# Side-chain preferences at a minibinder interface with a DUF7079 protein

The starting design is a helical minibinder of 90 residues that lies across helices and neighboring loops of its target, a DUF7079 domain-containing protein from Erythrobacteraceae.

Target sequence: MLTEAEIDARLPVWTALSDLFLDTELSDAAYRQIASVLRGSGFTPDELRGILEQEVAPAFAANLFSPAGDWAGWTPDSVREVVTASLDRGALCSLSARISRRLLRDHLRTEWLRISPLLEQASGAEPRS

Starting design: GGEEEEEEEEERRRRRRRIQEKIDEIMVLIALIDANPDDDELVAELVRRIKETLKEIKRIQRGNGYTLYIKVVERYVRDVEEEERRRRRR

Modelled complex:
Amino acid sequence: MLTEAEIDARLPVWTALSDLFLDTELSDAAYRQIASVLRGSGFTPDELRGILEQEVAPAFAANLFSPAGDWAGWTPDSVREVVTASLDRGALCSLSARISRRLLRDHLRTEWLRISPLLEQASGAEPRS
Amino acid sequence: GGEEEEEEEEERRRRRRRIQEKIDEIMVLIALIDANPDDDELVAELVRRIKETLKEIKRIQRGNGYTLYIKVVERYVRDVEEEERRRRRR
């Protein structure tokens, strides 16, 4: 299980990535804002992809069936509760939850393809060092 | 007083239940595809039923809500159909 310190380090990342599950199309500016939070997180891109796939997506797969999700986004307190509860139950998956994660796999791949260049652009844009 | 608000809330709950039933059907159909990936005729029929059920969801929700669910299921269907085409060309 994650310690409180590990949760605190992840919470900004979890909150930013939760926007990928809003029931609306994200603008280019929204993706840049997500990427900005991820760049400041201290996690590598591989770690961030793992957090998305293993921590955020399973939590929000359980909410995939909710009517019209939040249009304004999720609060950090709500994200903390949803993701930590999901991690505590990760070994006990219903058939519906497993299929929901499978359905999200392609969505997450597509969303990651939109985000990952923005993580690399900031790295590769340094003019002199 | 308040009766119109209660009727609106009950209508929303009924709509959610109808959509949930369709979602449950789609999840069963996906599970059957996953269990029988090489049965081309069954997979094609299950895909057809998923598409029909998605149309029902779209009609019930009246263009609002469930957009992510619909998007991810449609993506899954496209991937299944593409895989079937690859297998048939072999």
């Amino acid at each position: 299980m994650l310690t409180e310190a590990e949760i605190d380090a992840r919470l900004p990342v979890w909150t930013a990535l939760s926007d990928l599950f809003l029931d609306t199309e994200l603008s280019d500016a929204a993706y840049r804002q997500i990427a900005s939070v991820l760049r400041g997180s201290g996690f590598t891109p591989d770690e961030l992809r793992g957090i998305l796939e293993q921590e955020v997506a399973p939590a929000f797969a359980a909410n995939l069936f909710s009517p019209a999700g939040d249009w304004a986004g999720w609060t950090p307190d709500s994200v903390r509760e949803v993701v930590t509860a999901s991690l505590d139950r990760g070994a006990l998956c219903s058939l519906s939850a497993r299929i929901s994660r499978r359905l999200l796999r392609d969505h997450l791949r597509t969303e990651w393809l939109r985000i990952s260049p923005l993580l690399e652009q900031a790295s590769g844009a340094e003019p002199r060092s | 007083g308040g009766e119109e608000e209660e009727e609106e809330e009950e209508e929303r709950r009924r709509r959610r239940r109808r959509i949930q039933e369709k979602i449950d059907e789609i999840m069963v159909l996906i599970a059957l595809i996953d269990a029988n990936p090489d049965d081309d005729e069954l997979v094609a029929e299950l895909v057809r039923r998923i598409k029909e059920t998605l149309k029902e969801i779209k009609r019930i929700q009246r263009g609002n809500g469930y957009t992510l669910y619909i998007k991810v299921v449609e993506r899954y269907v496209r991937d299944v159909e593409e895989e079937e085409r690859r297998r048939r060309r072999r």

On the binder's first helix, M27 and I30 cover target I99 and L103, I23 meets target F65, and D34 forms a salt bridge with target R102. Y66, T67 and L68, where a loop enters the third helix, make backbone hydrogen bonds to target D23. The L68 side chain rests against target F21, L64 and H107, while V72 and Y76 reach target L103.

All structures and changes in binding described here come from prediction, not from measurement. Each mutant is made from and compared with the current lead, the best design up to that point. Residues belong to the binder unless marked as the target's.

## The entrance to the third helix

G65E+L68A scores far below the starting design. The mutant cannot be placed reliably on the target, so only the old contacts offer clues. Alanine would give up most of leucine's reach toward target F21, L64 and H107, and glutamate would bring a negative charge near target D23. Either swap could be responsible.

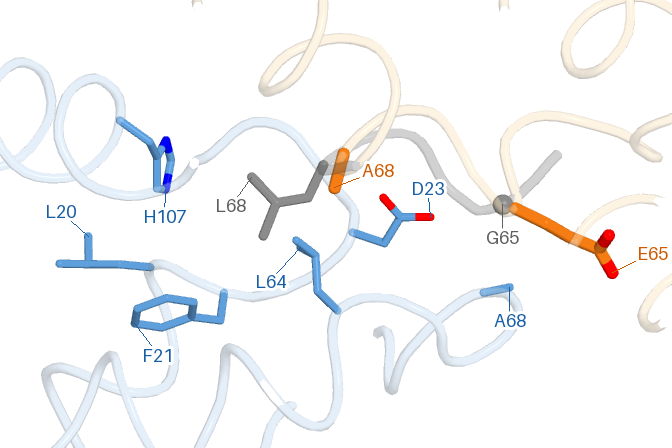
G65E+L68A overlaid on the starting pose near target F21, D23, L64 and H107, with old side chains in gray, new ones in orange and target residues in blue. Dashes in these pictures mark polar contacts in a single prediction; only those that persist from model to model count as bonds in the text.

T67Y is a predicted gain and becomes the current lead. The backbone hydrogen bond to target D23 persists, and the ring now lies against target T24 and E25. This added surface plausibly explains the gain, although contacts also shift elsewhere: V72 reaches target L64, I23 leaves target F65, and M27 leaves target S100.

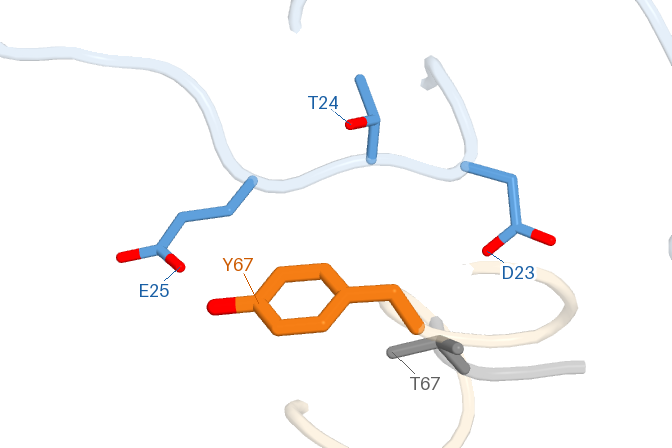
T67Y beside target D23, T24 and E25.

L68Y+Y76I is computed to be strongly unfavorable. In the current lead, L68 fits against target F21, L64 and H107, and Y76 against target R102 and L103; the mutant has no dependable bound arrangement. Tyrosine may be too bulky for the first site or isoleucine too short for the second.

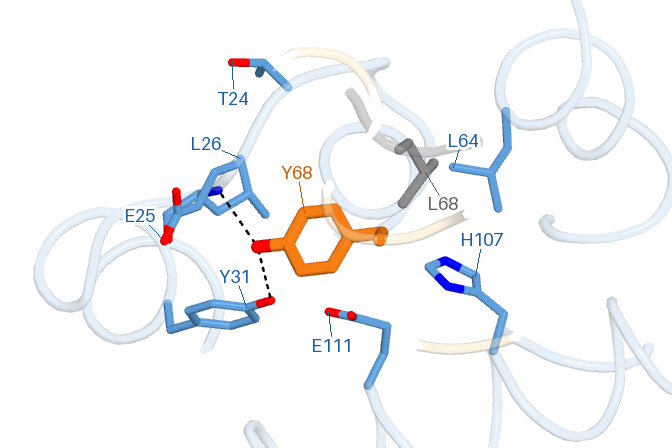
L68Y among target T24, E25, Y31, L64 and H107.

G65N+Y67I brings a large predicted loss, and its position on the target is uncertain. Isoleucine removes the ring that covers target T24 and E25. G65 only grazes target D23, but glycine may allow a loop shape that larger residues disfavor. The pair does not separate these explanations.

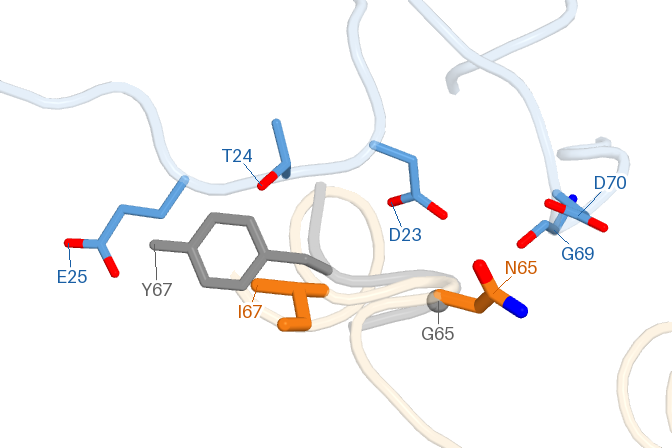
G65N+Y67I superimposed on the current lead's pose, with target D23, T24 and E25.

## The hydrophobic patches at target L103 and F21

I30V+Y76F scores far above the current lead, and both swaps are carried forward. Whereas I30 now only brushes target L103, V30 sits against both target I99 and L103. F76 keeps the tyrosine's contacts with target R102 and L103. Among other shifts, the D34 salt bridge moves from target R102 to R98, and M27 loses target L103. The binder may settle more comfortably along this helix, but neither swap can be credited alone.

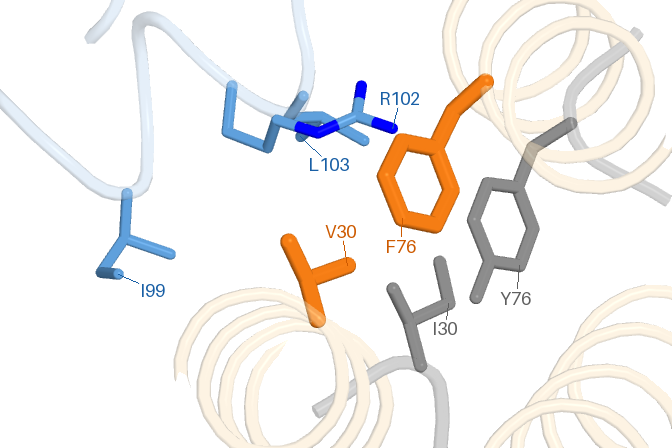
I30V+Y76F with target I99, R102 and L103.

R16K+L68T is far inferior by the score. K16 lacks the arginine's contact with target P67. T68 hydrogen-bonds to the backbone of target L22 and still touches target L64, but loses target F21 and the backbone bond to target D23. A salt bridge from E83 to target R102 also disappears. The new polar bond seems insufficient to offset these losses.

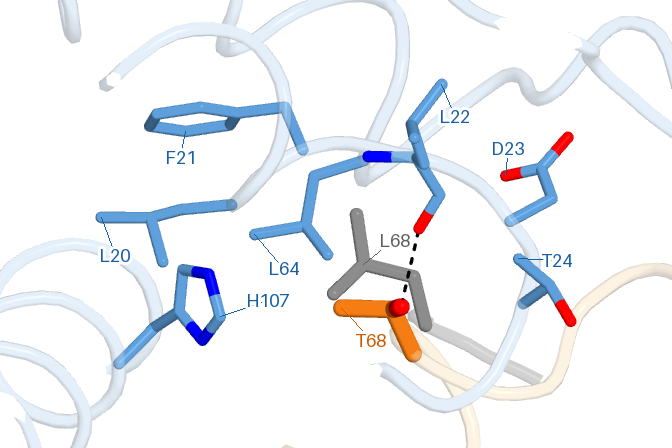
L68T surrounded by target F21, L22, D23 and L64.

D34H+L68R+K71A+V80K scores far below the current lead and yields no trustworthy complex. Histidine removes the acid paired with target R98, and arginine puts a long, charged chain where leucine meets target F21 and L64. K71 and V80 have only marginal contacts beforehand, although K80 could be repelled by target R102. The loss cannot be assigned to one swap.

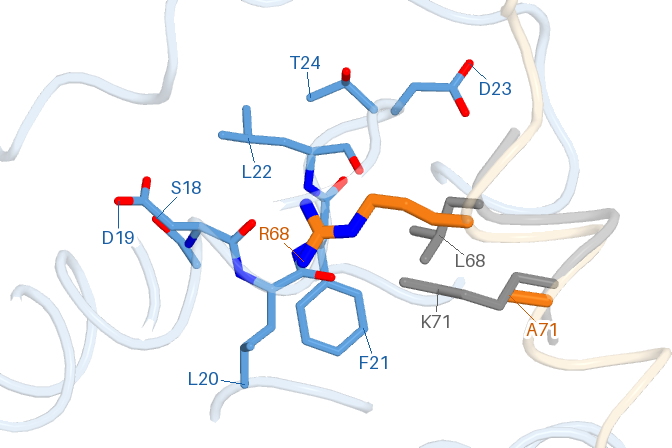
L68R and K71A laid over the current lead's pose, near target D19, F21, L22 and D23.

L68T alone is also a large predicted loss. Its contacts cannot be read with confidence, but the swap is sufficient to harm this design without R16K. Threonine is shorter, more polar and less suited to a helix than leucine, and in this background probably cannot replace its packing against target F21 and L64.

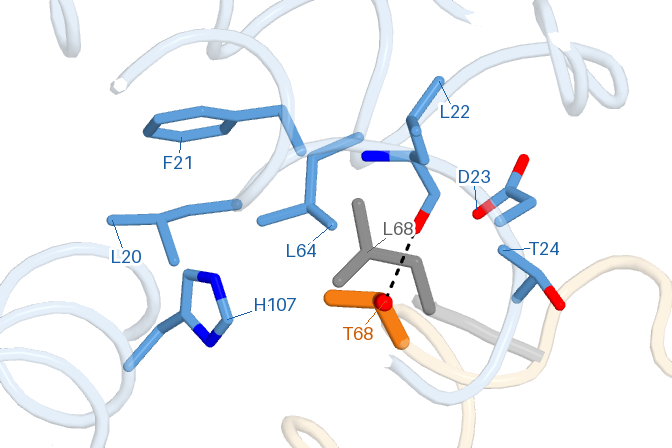
The single swap L68T with target F21, L22, D23, L64 and H107.

## The charged flank and the surface around target F65

R16K+N64P+D79G+R87K is computed to be favorable, and all four swaps enter the current lead. D79 forms salt bridges with target R102 and R105 but also lies close to the acidic target D106; glycine removes attraction and repulsion together. P64 gives up a contact with target W71 and may stiffen the binder's loop. K16 retains target P67, position 87 makes no lasting contact, and K71 gains target H107. Relief of repulsion and a better-ordered loop are both plausible causes, neither tested separately.

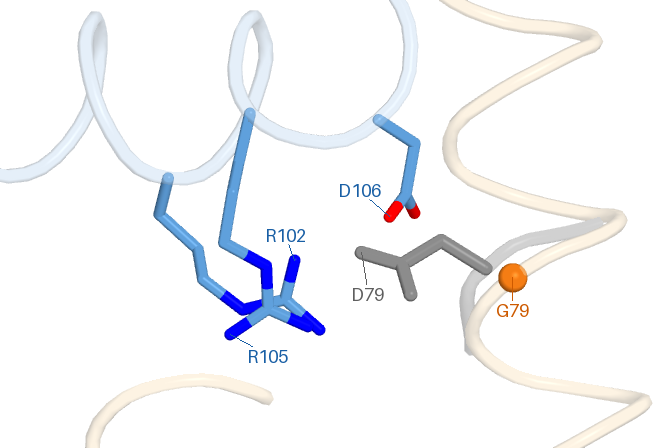
D79G opposite target R102, R105 and D106.

Y66M+E83D leaves the score essentially unchanged. M66 preserves the backbone bond to target D23 and touches target P67, as I19 and Q20 now do. The shorter D83 loses the salt bridges with target R102 and R105. These effects may cancel or may each be small, and neither swap is kept.

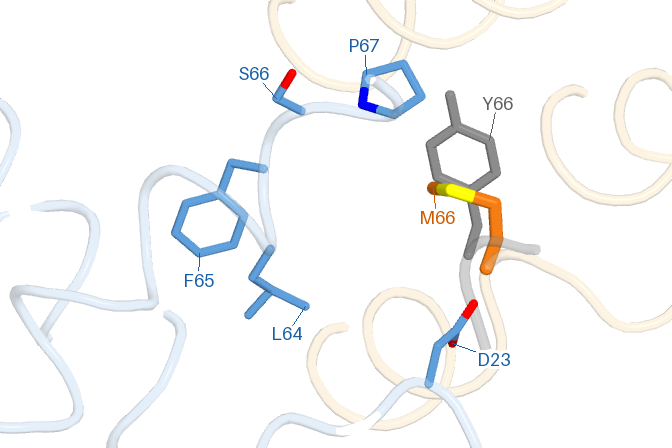
Y66M near target D23, F65, S66 and P67.

With Y66L+Y69D, the predicted loss is large. L66 still makes the backbone bond to target D23. D69 stays against target F65 and hydrogen-bonds to its backbone, but places a carboxylate close to that of target D23. Further along, K71 and R75 lose packing against target H107, and V72 against target L104. Charge repulsion is a likely contributor, though L66 cannot be excluded.

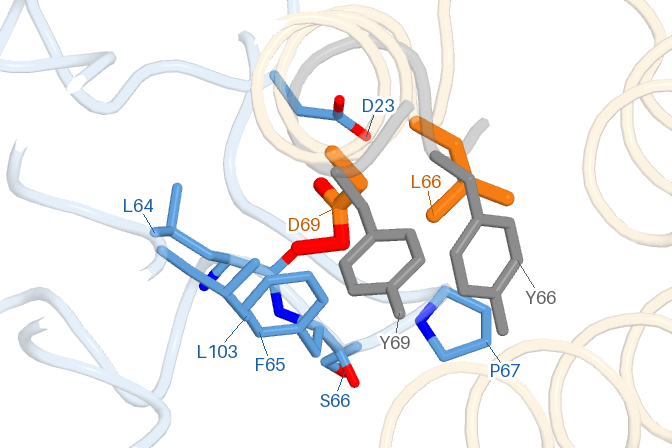
Y66L+Y69D with target D23, L64, F65 and P67.

Y69L scores about level with the current lead and is not adopted. Leucine contacts target L64 in place of target F65, and the salt bridge between K71 and target E111 is lost. Position 69 apparently does not need a ring if another hydrophobic side chain occupies it.

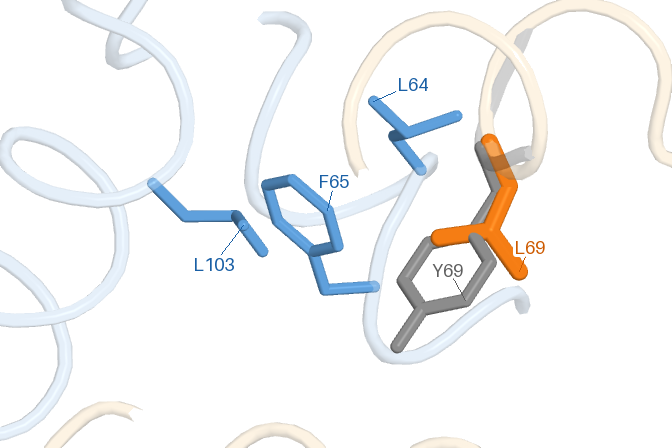
Y69L beside target L64, F65 and L103.

V80E is computed to be roughly neutral, so valine stays. Glutamate turns a glancing contact with target R102 into a salt bridge, while V30 trades target L103 for R102. Ion pairs at an interface's edge compete with water, which may explain why this one adds so little.

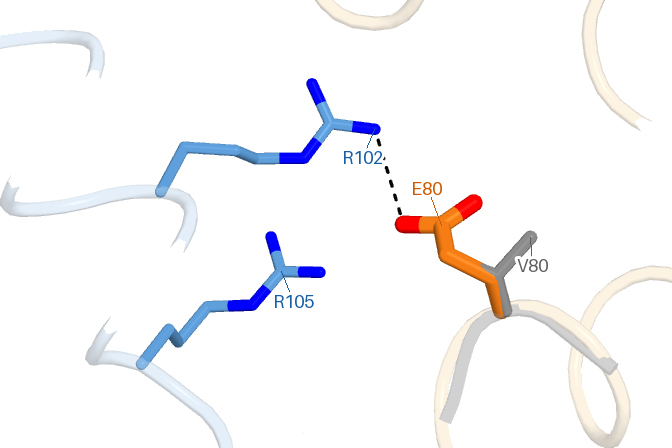
V80E facing target R102 and R105.

## Along the target helix from R98 to E111

L68T+K71L scores about the same as the current lead, which is retained. T68 again lacks target F21, touches target L64 and bonds to the backbone of target L22, but here it also keeps the backbone bond to target D23. L71 remains against target H107 without the salt bridge to target E111. The cost of threonine therefore depends on context. L71 or the four swaps adopted since the earlier test may hold this segment in place, but the contacts do not show which.

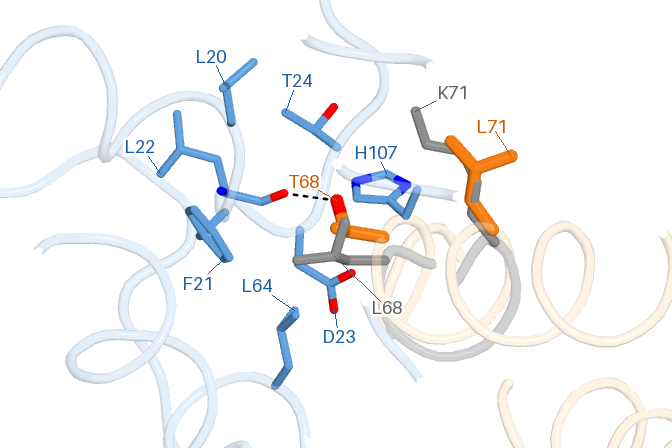
L68T+K71L with target F21, L22, D23, L64 and H107.

D34E+V72F+R75H+F76Q is markedly inferior by the score, with no reliable placement on the target. Phenylalanine may crowd the space that V72 fills among target L103, L104 and H107, and glutamine removes the ring against target R102 and L103. Histidine is unlikely to reproduce arginine's salt bridge with target E111, whereas E34 at least conserves its charge. Any of several disruptions could account for the result.

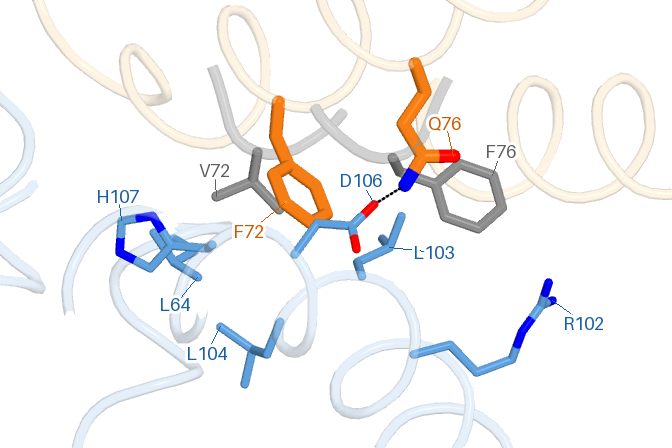
V72F and F76Q among target R102, L103, L104 and H107.

Q20V+A31Q+R75K+E83K scores below the current lead. K75 preserves much of arginine's role at target H107, T110 and E111, Q31 still meets target I99, and V20 loses only a faint contact. K83, however, forfeits the salt bridges with target R102 and R105, and V30 slips off target L103. Charge reversal beside these arginines is a reasonable suspect, although it is not isolated.

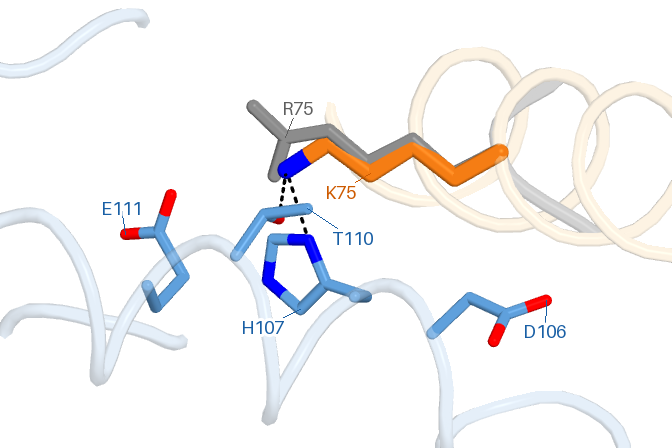
R75K near target D106, H107, T110 and E111.

D34Q makes no appreciable difference to the score and is set aside. Glutamine stays against target R102 but loses target I99 and the salt bridge with target R98. V30 also parts from target L103, and K71 from target E111. The charge at position 34 thus appears dispensable in this design.

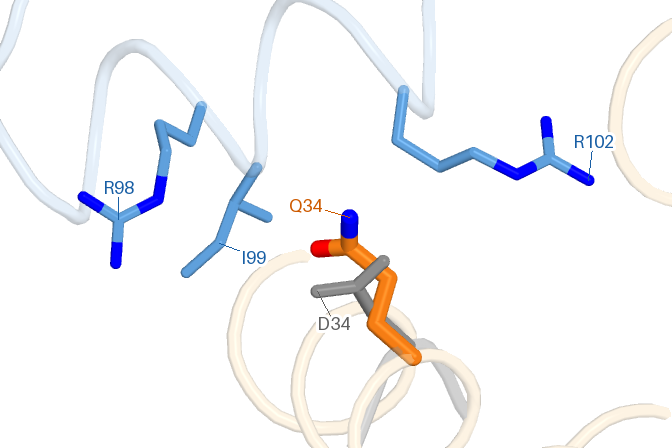
D34Q with target R98, I99 and R102.

F76Y scores on a par with the current lead, and phenylalanine remains. Both rings lie against target R102 and L103, and Q20 picks up target S66. The hydroxyl seems to matter little here. This hints that I30V contributes more to the earlier joint gain, though the background has since changed.

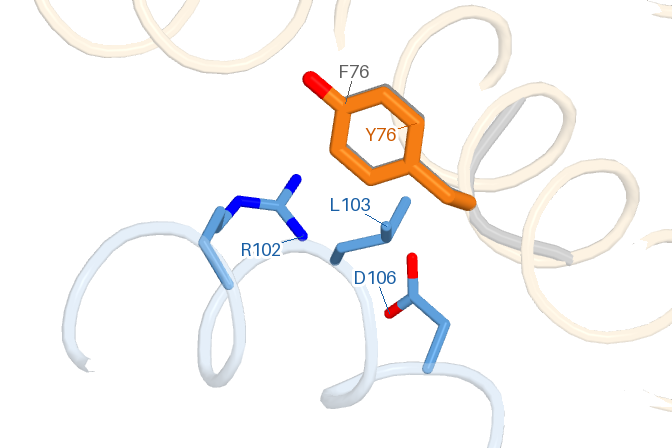
F76Y beside target R102, L103 and D106.

## The assembled interface

The best design overall carries R16K+I30V+N64P+T67Y+Y76F+D79G+R87K. It scores far above the starting design, and its interface is predicted with confidence.

Final design: GGEEEEEEEEERRRRKRRIQEKIDEIMVLVALIDANPDDDELVAELVRRIKETLKEIKRIQRGPGYYLYIKVVERFVRGVEEEERRKRRR

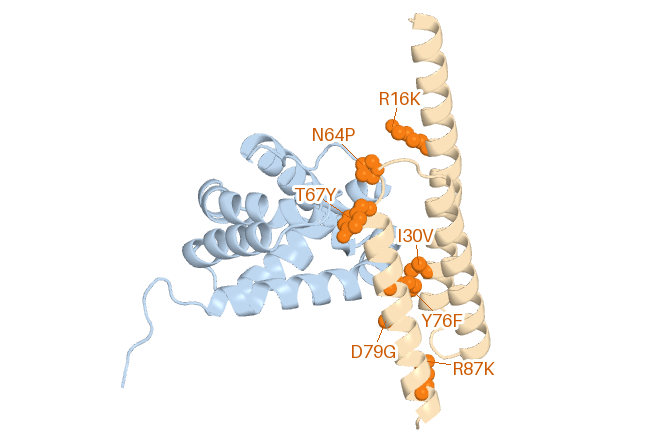
The whole final complex, with the target in pale blue, the binder in pale orange and side chains that differ from the start as orange spheres.

The predictions favor a binder whose residues 66 to 68 make backbone hydrogen bonds to target D23. Tyrosine at 67, covering target T24 and E25, is the only gain traced to a single swap. Leucine at 68 is the dependable choice against target F21 and L64, with threonine tolerated in just one setting. Position 66 accepts methionine alongside E83D, and position 69 takes tyrosine or leucine.

Along target I99, L103 and L104, the favored surface is hydrophobic, with compact valines at 30 and 72 and an aromatic ring at 76. Around it, the best design sets basic residues at 71 and 75 toward target E111, and glutamate at 83 toward target R102 and R105, although several salt bridges come or go with little computed effect.

The predictions argue against alanine, tyrosine or arginine at 68, replacing G65, an acid at 69, a bulky residue at 72, loss of the ring at 76, and a positive charge at 83. Each of these cautions rests on mutants with several swaps and is correspondingly tentative.